The surface that the binder covered lies on a LytR/AlgR family response regulator transcription factor from Eubacteriales, of which the sequence here may be one domain. Its center is a helix lined with nonpolar side chains and flanked by basic ones. Beside that helix are a loop rich in positive charge, a strand, and a short stretch of a second helix.

Target sequence: MHQTTTLHESGFDGEKKDDRKILKQYLEKIMGYMEENKCSRKRFLVLPYRKNEFVLDEEEIEYIERDKRITKIHTLNGIVLTTMKMSEVEAYLDKERFVMCHNSFIVNLEKIRIFGRAEITLRSGDKVPISRSHWKQTRDTFERWTEENMKKGGV

The binder was a 91-residue minibinder that met this surface with its second and third helices.

Starting design: NDAEEAFRVIDETLEIAKKVPNSYRVALERYGKMLRKAIRDLVEEIREAERAGDKKRKREAEQELKELLQLLKRLRQVVKDYAEAQAKLNQ

This is the structural model for those sequences.
Amino acid sequence: MHQTTTLHESGFDGEKKDDRKILKQYLEKIMGYMEENKCSRKRFLVLPYRKNEFVLDEEEIEYIERDKRITKIHTLNGIVLTTMKMSEVEAYLDKERFVMCHNSFIVNLEKIRIFGRAEITLRSGDKVPISRSHWKQTRDTFERWTEENMKKGGV
Amino acid sequence: NDAEEAFRVIDETLEIAKKVPNSYRVALERYGKMLRKAIRDLVEEIREAERAGDKKRKREAEQELKELLQLLKRLRQVVKDYAEAQAKLNQ
């Protein structure tokens, strides 16, 4: 069963006291995640969602796709839709684990099954293109990642 | 005063946040902007209540600012503890 979650941009609106209450809830939530995970290598993507936050484990993200005005975050559990721009989503991501391989695609290096000359095949079987202008960056980042994350990758 | 200290605590927190993962750092930067607005709004609310002679409204806004400052100090400590634990984990 495919799951689709749509995120809307959040913002303060209405009464100032209501906005401050929501902000305090945001702070309590992020503090909780940081406290619970301070001794963990887990990373969470914390995105605005109405008057709340949508929390996504970075390990679940396979790739991110921009389709016109919608950013699609492809995860193991379904697709998250947001109107956030690609650059805004990219700012949240760990640059050592994610690379923009095309103006419209960001991939999780851990989820690459086949690194091809013109495209990447992900563990799901989905395929994303590598643009000519992004080729060197994508290749260099992938090679660096493999060297750092594989038992024999240091050679 | 409480507002000046709150701004300083935000600045210090965001400086520490340069050492945490982007997902937390970017969220904290966004919250920092919202927090500065919230502090400015509270300061204005205190001034308006004073001008109106509304002692109850003024006292409530001052208390909320104090509570916000304490929350910000907790946030600073959580971010600092996280950054330190992560540095040890990555050694």
């Amino acid at each position: 069963m495919h799951q689709t979650t749509t995120l809307h941009e959040s913002g303060f609106d209405g009464e100032k006291k209501d906005d401050r209450k929501i902000l305090k809830q945001y702070l309590e939530k992020i503090m909780g995640y940081m406290e619970e995970n301070k001794c963990s290598r887990k990373r969470f993507l914390v995105l605005p969602y109405r008057k709340n936050e949508f929390v996504l484990d970075e390990e679940e993200i396979e790739y991110i796709e921009r389709d016109k005005r919608i950013t699609k975050i492809h995860t193991l559990n379904g697709i998250v839709l947001t109107t956030m721009k690609m650059s805004e989503v990219e700012a949240y991501l760990d640059k050592e684990r994610f690379v923009m391989c095309h103006n419209s695609f960001i991939v999780n290096l851990e989820k690459i099954r086949i690194f091809g000359r013109a495209e990447i095949t992900l563990r799901s079987g989905d395929k994303v293109p590598i643009s000519r202008s992004h080729w060197k960056q994508t290749r260099d980042t992938f090679e660096r990642w493999t060297e750092e994350n594989m038992k024999k990758g240091g050679v | 005063n409480d507002a000046e200290e709150a701004f300083r605590v935000i600045d210090e927190t965001l400086e520490i946040a340069k050492k945490v993962p982007n997902s937390y750092r970017v969220a904290l930067e966004r919250y920092g902007k919202m927090l500065r607005k919230a502090i400015r709004d509270l300061v204005e609310e205190i001034r308006e209540a004073e001008r109106a002679g509304d002692k109850k409204r003024k006292r409530e806004a001052e208390q909320e600012l104090k509570e916000l400052l304490q929350l910000l100090k907790r946030l600073r400590q959580v971010v600092k503890d996280y950054a330190e634990a992560q540095a040890k984990l990555n050694q």

Every structure and every outcome described here came from computation; nothing was measured at the bench.

In the starting model, the binder's Tyr31 and Leu35 lay on target Leu23 and Leu27, and its Tyr24 reached target Ile30 and Met34. Along helix 3, the binder's Leu71, Leu75, Val78 and Val79 continued over the same target helix. Charged pairs framed this core: binder Glu64 with target Arg20 and Lys24, and binder Arg74 with target Glu28. At one end, binder Asn22 and Ser23 hydrogen bonded around target Phe44, Tyr92 and Leu93. At the other, binder Gln86 and Leu89 held the target loop from Lys38 to Arg43.

The variant S23E/Y31E was predicted to bind about as well as the starting design, which stayed the running best. Ser23 had hydrogen bonded to the backbone of target Phe44 and, through its own backbone, to target Tyr92. Glu23 gave up both for a salt bridge with target Arg43, though it also sat near the like charge of target Glu58. Tyr31 had covered target Leu23, Tyr26, Leu27 and Ile30 and hydrogen bonded to Glu53; Glu31 kept only Leu27. The new salt bridge may have offset part of what was lost.

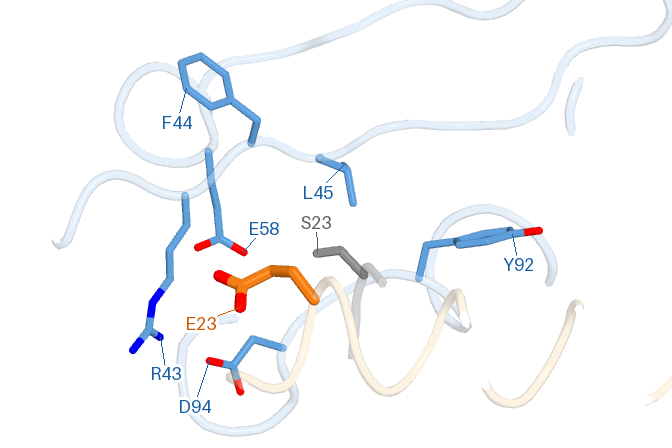
In this close-up of S23E, the old side chain is gray, the new one orange, and the target's residues, including Arg43, Phe44, Glu58 and Tyr92, are blue. Dashes in these pictures mark polar contacts in a single prediction; only those that persist from model to model count as bonds in the text.

Y24M/R30P/A85D was a poorer predicted binder, so the starting design was kept. Met24 stayed on target Met34 but left Ile30 for Tyr33. Arg30 had packed on target Pro48 and hydrogen bonded to Tyr92, and Pro30 had no steady contact. Asp85 gained a salt bridge with target Lys38, where Ala85 had only packed. Proline's short side chain cannot hydrogen bond, which probably accounts for the contacts lost at position 30, but the three edits were not separated.

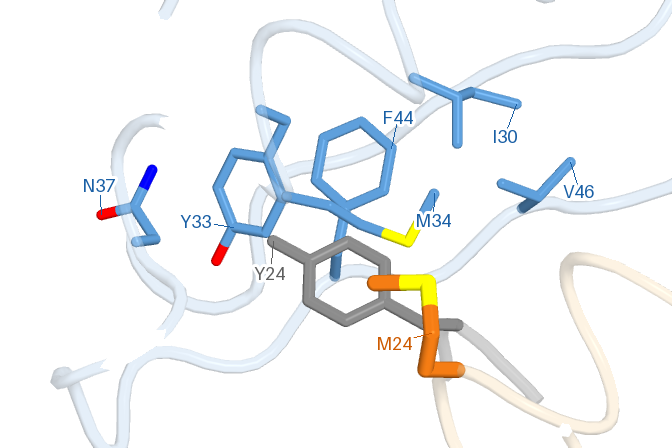
This close-up shows Y24M near target residues Ile30, Tyr33, Met34 and Phe44.

With P21F/E64V/L75A, predicted affinity decreased sharply, and the running best did not change. Phe21 left target Arg43 for Met34, and Val64 made only slight contact with Arg20, where Glu64 had bridged both Arg20 and Lys24. Ala75 still lay against target Met31 and also met Leu27. The whole pose shifted, so no single edit can be blamed, but removing a negative charge from beside two basic target residues was a likely contributor.

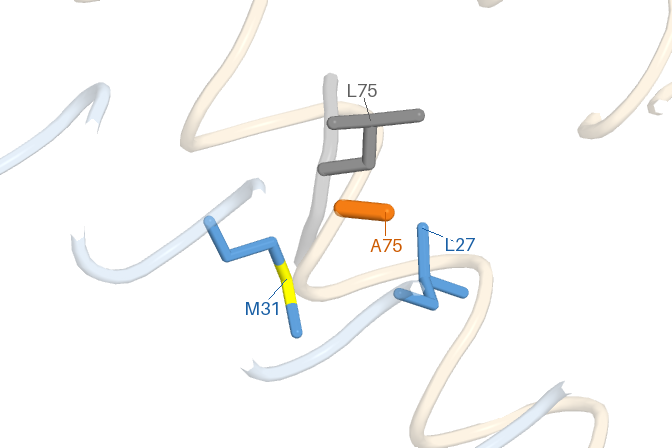
L75A is seen here in close-up against target residues Leu27 and Met31.

R30F/Y31K brought no real change in predicted binding, and the starting design again remained the running best. Phe30 lost Arg30's contacts with target Pro48 and Tyr92. Lys31 still packed on target Leu23 and Tyr26, but no longer on Leu27 or Ile30, and it lost the hydrogen bond to Glu53. The contacts do not explain why so much could go at so little predicted cost.

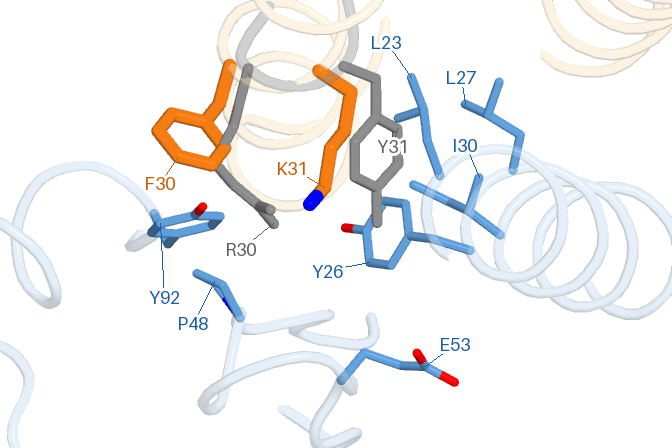
The close-up shows Y31K and R30F with target residues Leu23, Tyr26, Pro48, Glu53 and Tyr92.

M34Q/E44R was a better predicted binder and became the running best. The binder's Met34 had packed on target Phe12, Leu23 and Tyr26, whereas Gln34 kept only Leu23. Glu44 had made no steady contact, and Arg44 came close to target Lys16, a residue of like charge. Neither change looks favorable on contacts alone, so the source of the gain stayed unclear, as did each edit's share in it.

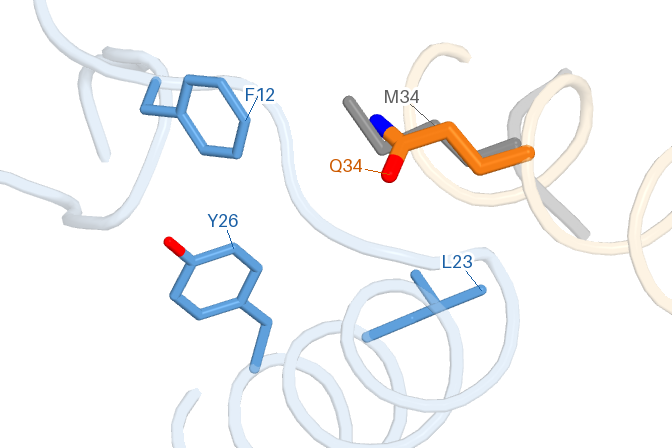
M34Q appears in close-up beside target residues Phe12, Leu23 and Tyr26.

P21T/V26K/D41Q, built on that new running best, was predicted to bind worse and was not carried forward. Thr21 still packed on target Arg43, and Lys26 still lay on Ala91 and Tyr92. Gln41 moved from target Lys16 to Glu15. Elsewhere the binder's Ser23 and Gln34 gained hydrogen bonds to the target's backbone, while Glu64 stopped packing on target Arg20. Replacing Asp41 took a negative charge away from a basic part of the target, which may have hurt.

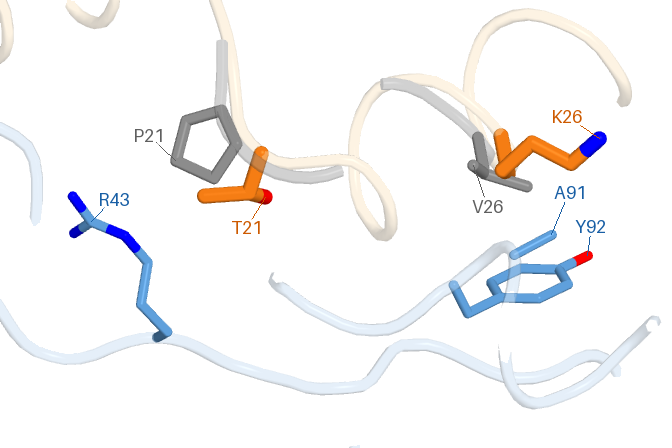
This close-up shows V26K and P21T with target residues Arg43, Ala91 and Tyr92.

For L42F/V78F the result was a predicted loss, and the running best stood. Both new side chains touched what the old ones had: Phe42 packed on target Arg20, and Phe78 on Met31 and Glu35. The differences lay elsewhere, as the binder's Tyr24 and Leu28 came off target Ile30 and Arg30 lost its hydrogen bond to Tyr92. The bulkier phenylalanines may have fitted less easily between the two proteins.

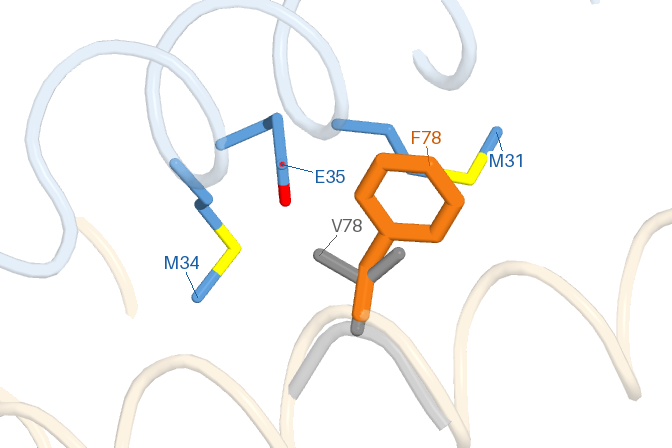
V78F is shown close up with target residues Met31, Met34 and Glu35.

The variant R44L/L75A/D81E came out level with the running best, which was retained. Leu44 no longer placed a positive charge near target Lys16, but made no steady contact of its own. Ala75 kept target Met31 and added Leu27, and Glu81 formed a salt bridge with Lys38, which Asp81 had scarcely reached. Against these, the binder's Tyr24 lost target Ile30, Arg30 lost Pro48 and Tyr31 lost Leu27. Gains and losses seem to have balanced.

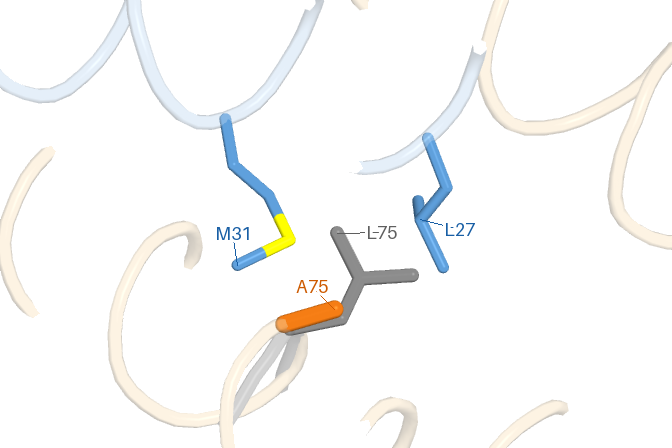
In this close-up, L75A sits by target residues Leu27 and Met31.

Y24R/L35V was a poorer predicted binder and left the running best in place. Tyr24 had packed on target Ile30, Met34 and Phe44. Arg24 gave up the first two, packing instead on Arg43 and Phe44 and hydrogen bonding to the backbone of Phe44. Val35 held target Leu23 but lost Leu27. A positive charge beside target Arg43, in place of an aromatic ring on nonpolar residues, probably suited this spot badly, though the smaller Val35 could also have contributed.

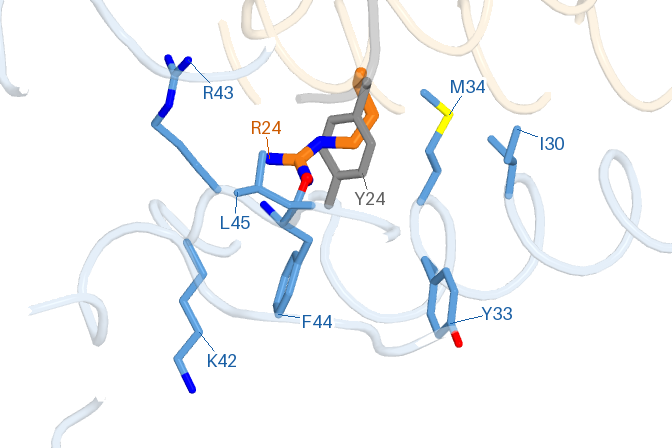
Y24R is drawn in close-up with target residues Ile30, Met34, Arg43 and Phe44.

N22P/L75A showed no clear difference in predicted affinity, and the running best was unchanged. Pro22 still packed on target Tyr92 but lost the hydrogen bond that Asn22 had made to the backbone of Leu93, as expected of a side chain with no polar group. Ala75 again touched target Leu27 and Met31. The binder's Arg74 gained a salt bridge with target Glu35, while its Tyr31 lost Leu27.

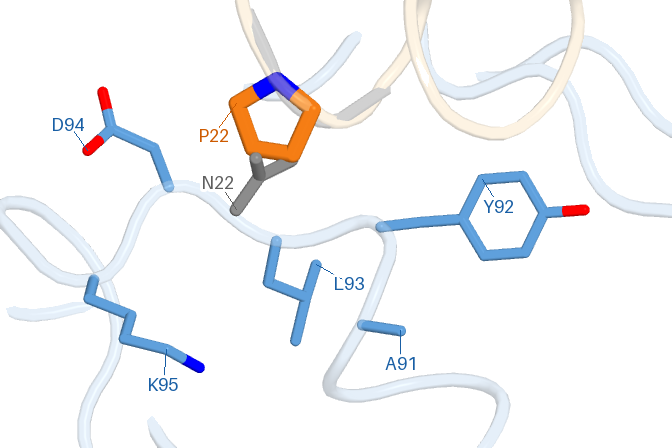
The close-up shows N22P near target residues Ala91, Tyr92 and Leu93.

Y24M/R30K was predicted to bind worse, and the running best held. Met24 kept target Ile30 and Met34 but lost Phe44. In the running best, Arg30 had packed on target Pro48, hydrogen bonded to Tyr92 and formed a salt bridge with Glu53; Lys30 only grazed Pro48 and Tyr92. Lysine carries the same charge, so charge alone evidently did not secure those contacts.

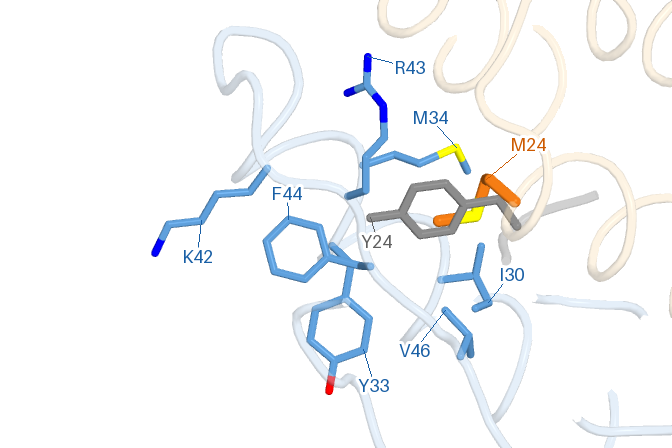
Here Y24M is viewed close up with target residues Ile30, Met34, Arg43 and Phe44.

S23M/R30N/Y82Q suffered a large predicted loss and was set aside. Met23 packed on target Arg43, Phe44 and Leu45 but lost both hydrogen bonds of Ser23. Asn30 just touched Tyr92, and Gln82 kept target Met34 and Lys38 while losing Asn37. Asparagine is short and neutral, so it could not replace Arg30's salt bridge with target Glu53; how much each edit cost is unknown.

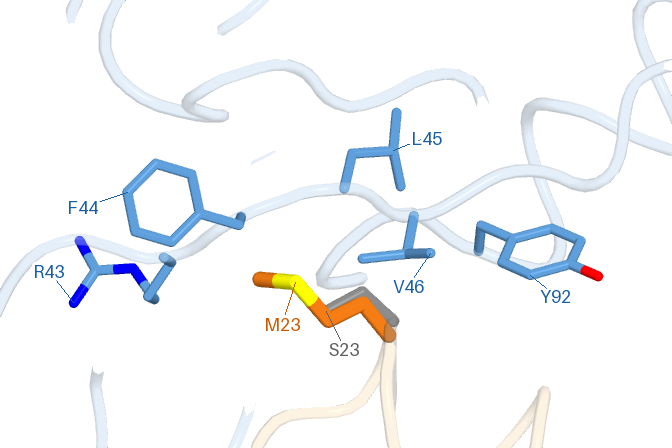
This close-up places S23M among target residues Arg43, Phe44, Leu45 and Tyr92.

A38E/V79Y/A85D was a poorer predicted binder, and the running best was kept. Yet the local contacts looked good: Glu38 added a salt bridge with target Arg20, Asp85 added one with Lys38, and Tyr79 stayed on Met34. Farther off, the binder's Tyr24 and Leu28 lost target Ile30, and Tyr31 lost Leu27. The new charge pairs evidently did not make up for whatever was lost, and the contacts do not say which edit did the harm.

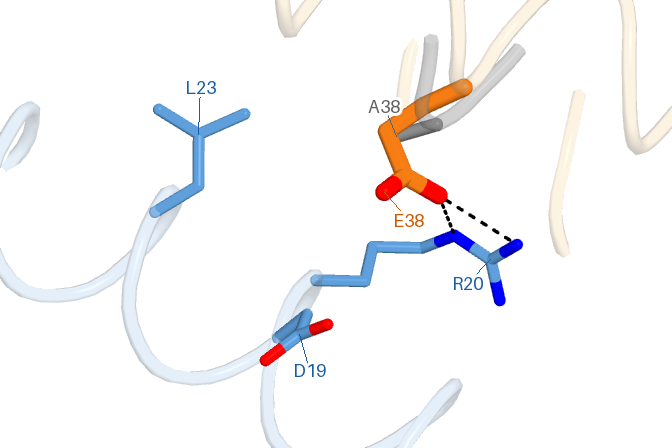
A38E is shown in close-up with target residues Asp19, Arg20 and Leu23.

With N22Q/L68R/L89A, predicted binding fell by a large margin, and the running best stayed. Gln22 still hydrogen bonded to the target's backbone, at Ala91 and Leu93. Arg68 hydrogen bonded to the backbone of target Arg20 but also set a like charge against it. Ala89 lost Leu89's packing on target Ser40 and Arg41, along with its backbone hydrogen bond to Arg41. Crowding positive charge against Arg20 was probably unfavorable, though the loss at position 89 may have mattered as much.

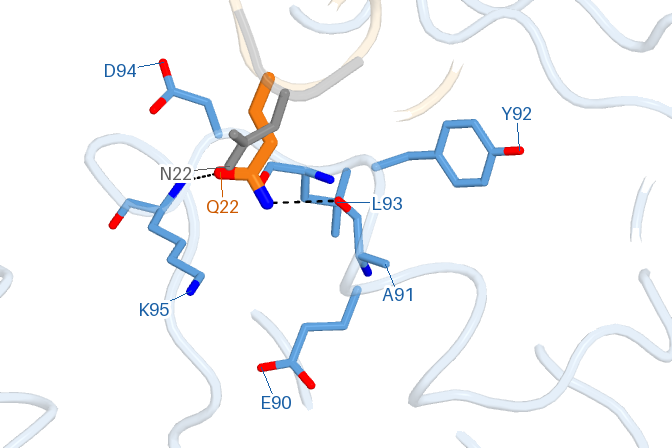
N22Q is seen close up with target residues Ala91, Tyr92 and Leu93.

S23G/Y24I/L71I gave a predicted gain and became the running best. Gly23 lost Ser23's side-chain hydrogen bond to target Phe44 and its packing on Leu45, but its backbone paired with both Val46 and Tyr92. Ile24 kept target Ile30 and Met34 while leaving Phe44, and Ile71 still packed on Lys24 and Leu27. The nonpolar Ile24 suited its nonpolar neighbors, a plausible part of the gain, but the edits were made together and the credit cannot be divided.

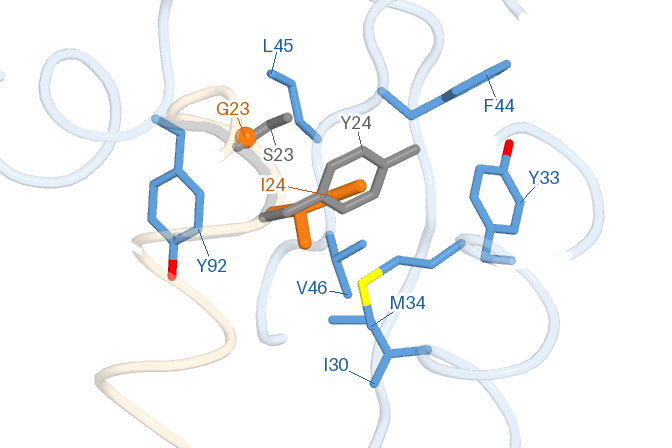
The close-up shows Y24I and S23G with target residues Ile30, Met34, Val46 and Tyr92.

G23A/I71V/Q86E was a far poorer predicted binder, so the running best remained. Ala23 packed on target Leu45 but lost the backbone hydrogen bonds to Val46 and Tyr92. Val71 kept Leu27 and lost Lys24. Gln86 had hydrogen bonded to the backbone of target Lys38 and Ser40 and to Arg43; Glu86 had no steady contact. Losing so many polar contacts at position 86 may have weighed heavily, but the other two edits also cost contacts.

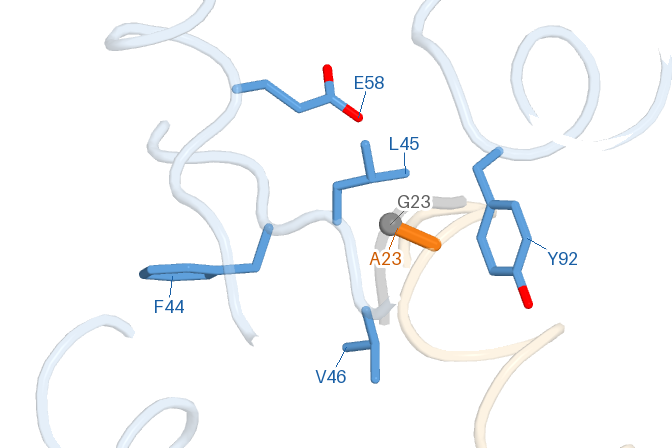
G23A is pictured close up with target residues Phe44, Leu45, Val46 and Tyr92.

L35I/I71K/R74H was predicted to bind much worse, and the running best was not replaced. The model gave no trustworthy placement for this variant, so its new contacts cannot be read. In the running best, Leu35 had packed on target Leu23 and Leu27, Ile71 on Lys24 and Leu27, and Arg74 had paired with Glu28 while packing on Met31. Lys71 would have brought a positive charge toward target Lys24, a likely handicap.

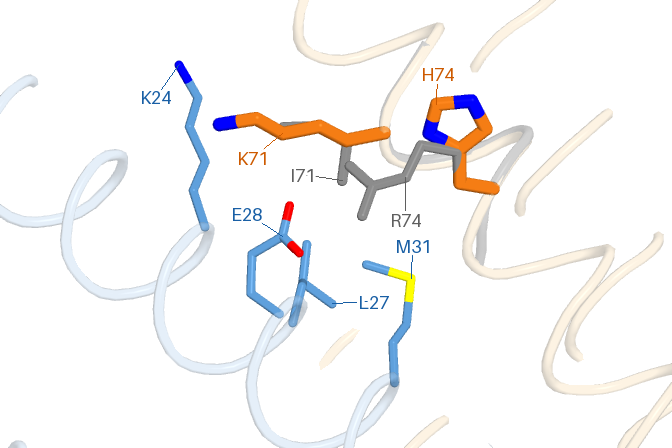
I71K and R74H are laid onto the earlier design's pose, near target residues Lys24, Leu27, Glu28 and Met31.

The overall best was therefore the S23G/Y24I/L71I variant, which also carried M34Q and E44R. It was a far better predicted binder than the starting design, and its modelled interface was confident.

Final design: NDAEEAFRVIDETLEIAKKVPNGIRVALERYGKQLRKAIRDLVREIREAERAGDKKRKREAEQELKELLQILKRLRQVVKDYAEAQAKLNQ

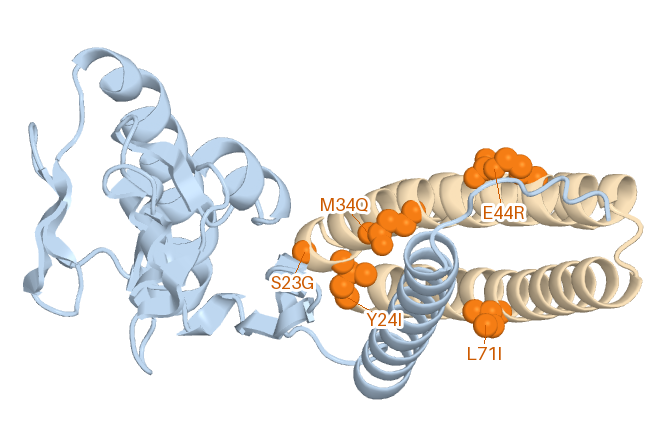
The whole final complex is shown with the target in pale blue, the binder in pale orange, and the side chains that differ from the start as orange spheres.

What this target wants, as far as the predictions favor anything, is a nonpolar core with well-placed polar contacts around it. At the center, binder positions 24, 35 and 71 faced target Leu23, Leu27, Ile30 and Met34. They called for nonpolar side chains of the right shape: isoleucine at 24 and 71, and leucine at 35. Methionine at 24 appeared only in poorer variants, but always with a change at Arg30. Valine or lysine at 71, and valine or isoleucine at 35, likewise appeared only in losing combinations. Position 75 was more forgiving, since alanine there twice came with no predicted change.

Around the core, the predictions favor keeping Glu64 opposite target Arg20 and Lys24, Arg74 opposite Glu28, and Gln86 and Leu89 on the loop from Lys38 to Arg43. Each was lost only in a much poorer variant, though always alongside other edits. Arg30 was best kept for Pro48, Glu53 and Tyr92; proline, lysine and asparagine all accompanied losses, although phenylalanine did not. Position 23 did best as glycine, with its backbone against Val46 and Tyr92, but glutamate was tolerated in one pairing.

The things to avoid are added positive charge near target Arg20, Lys24 or Arg43, and faith in a new salt bridge for its own sake: those gained by Glu38 and Asp85 came in variants that were predicted to bind worse. Arg44, near Lys16, is a caution against making the charge rule absolute, since it arrived with a predicted gain that the contacts do not explain.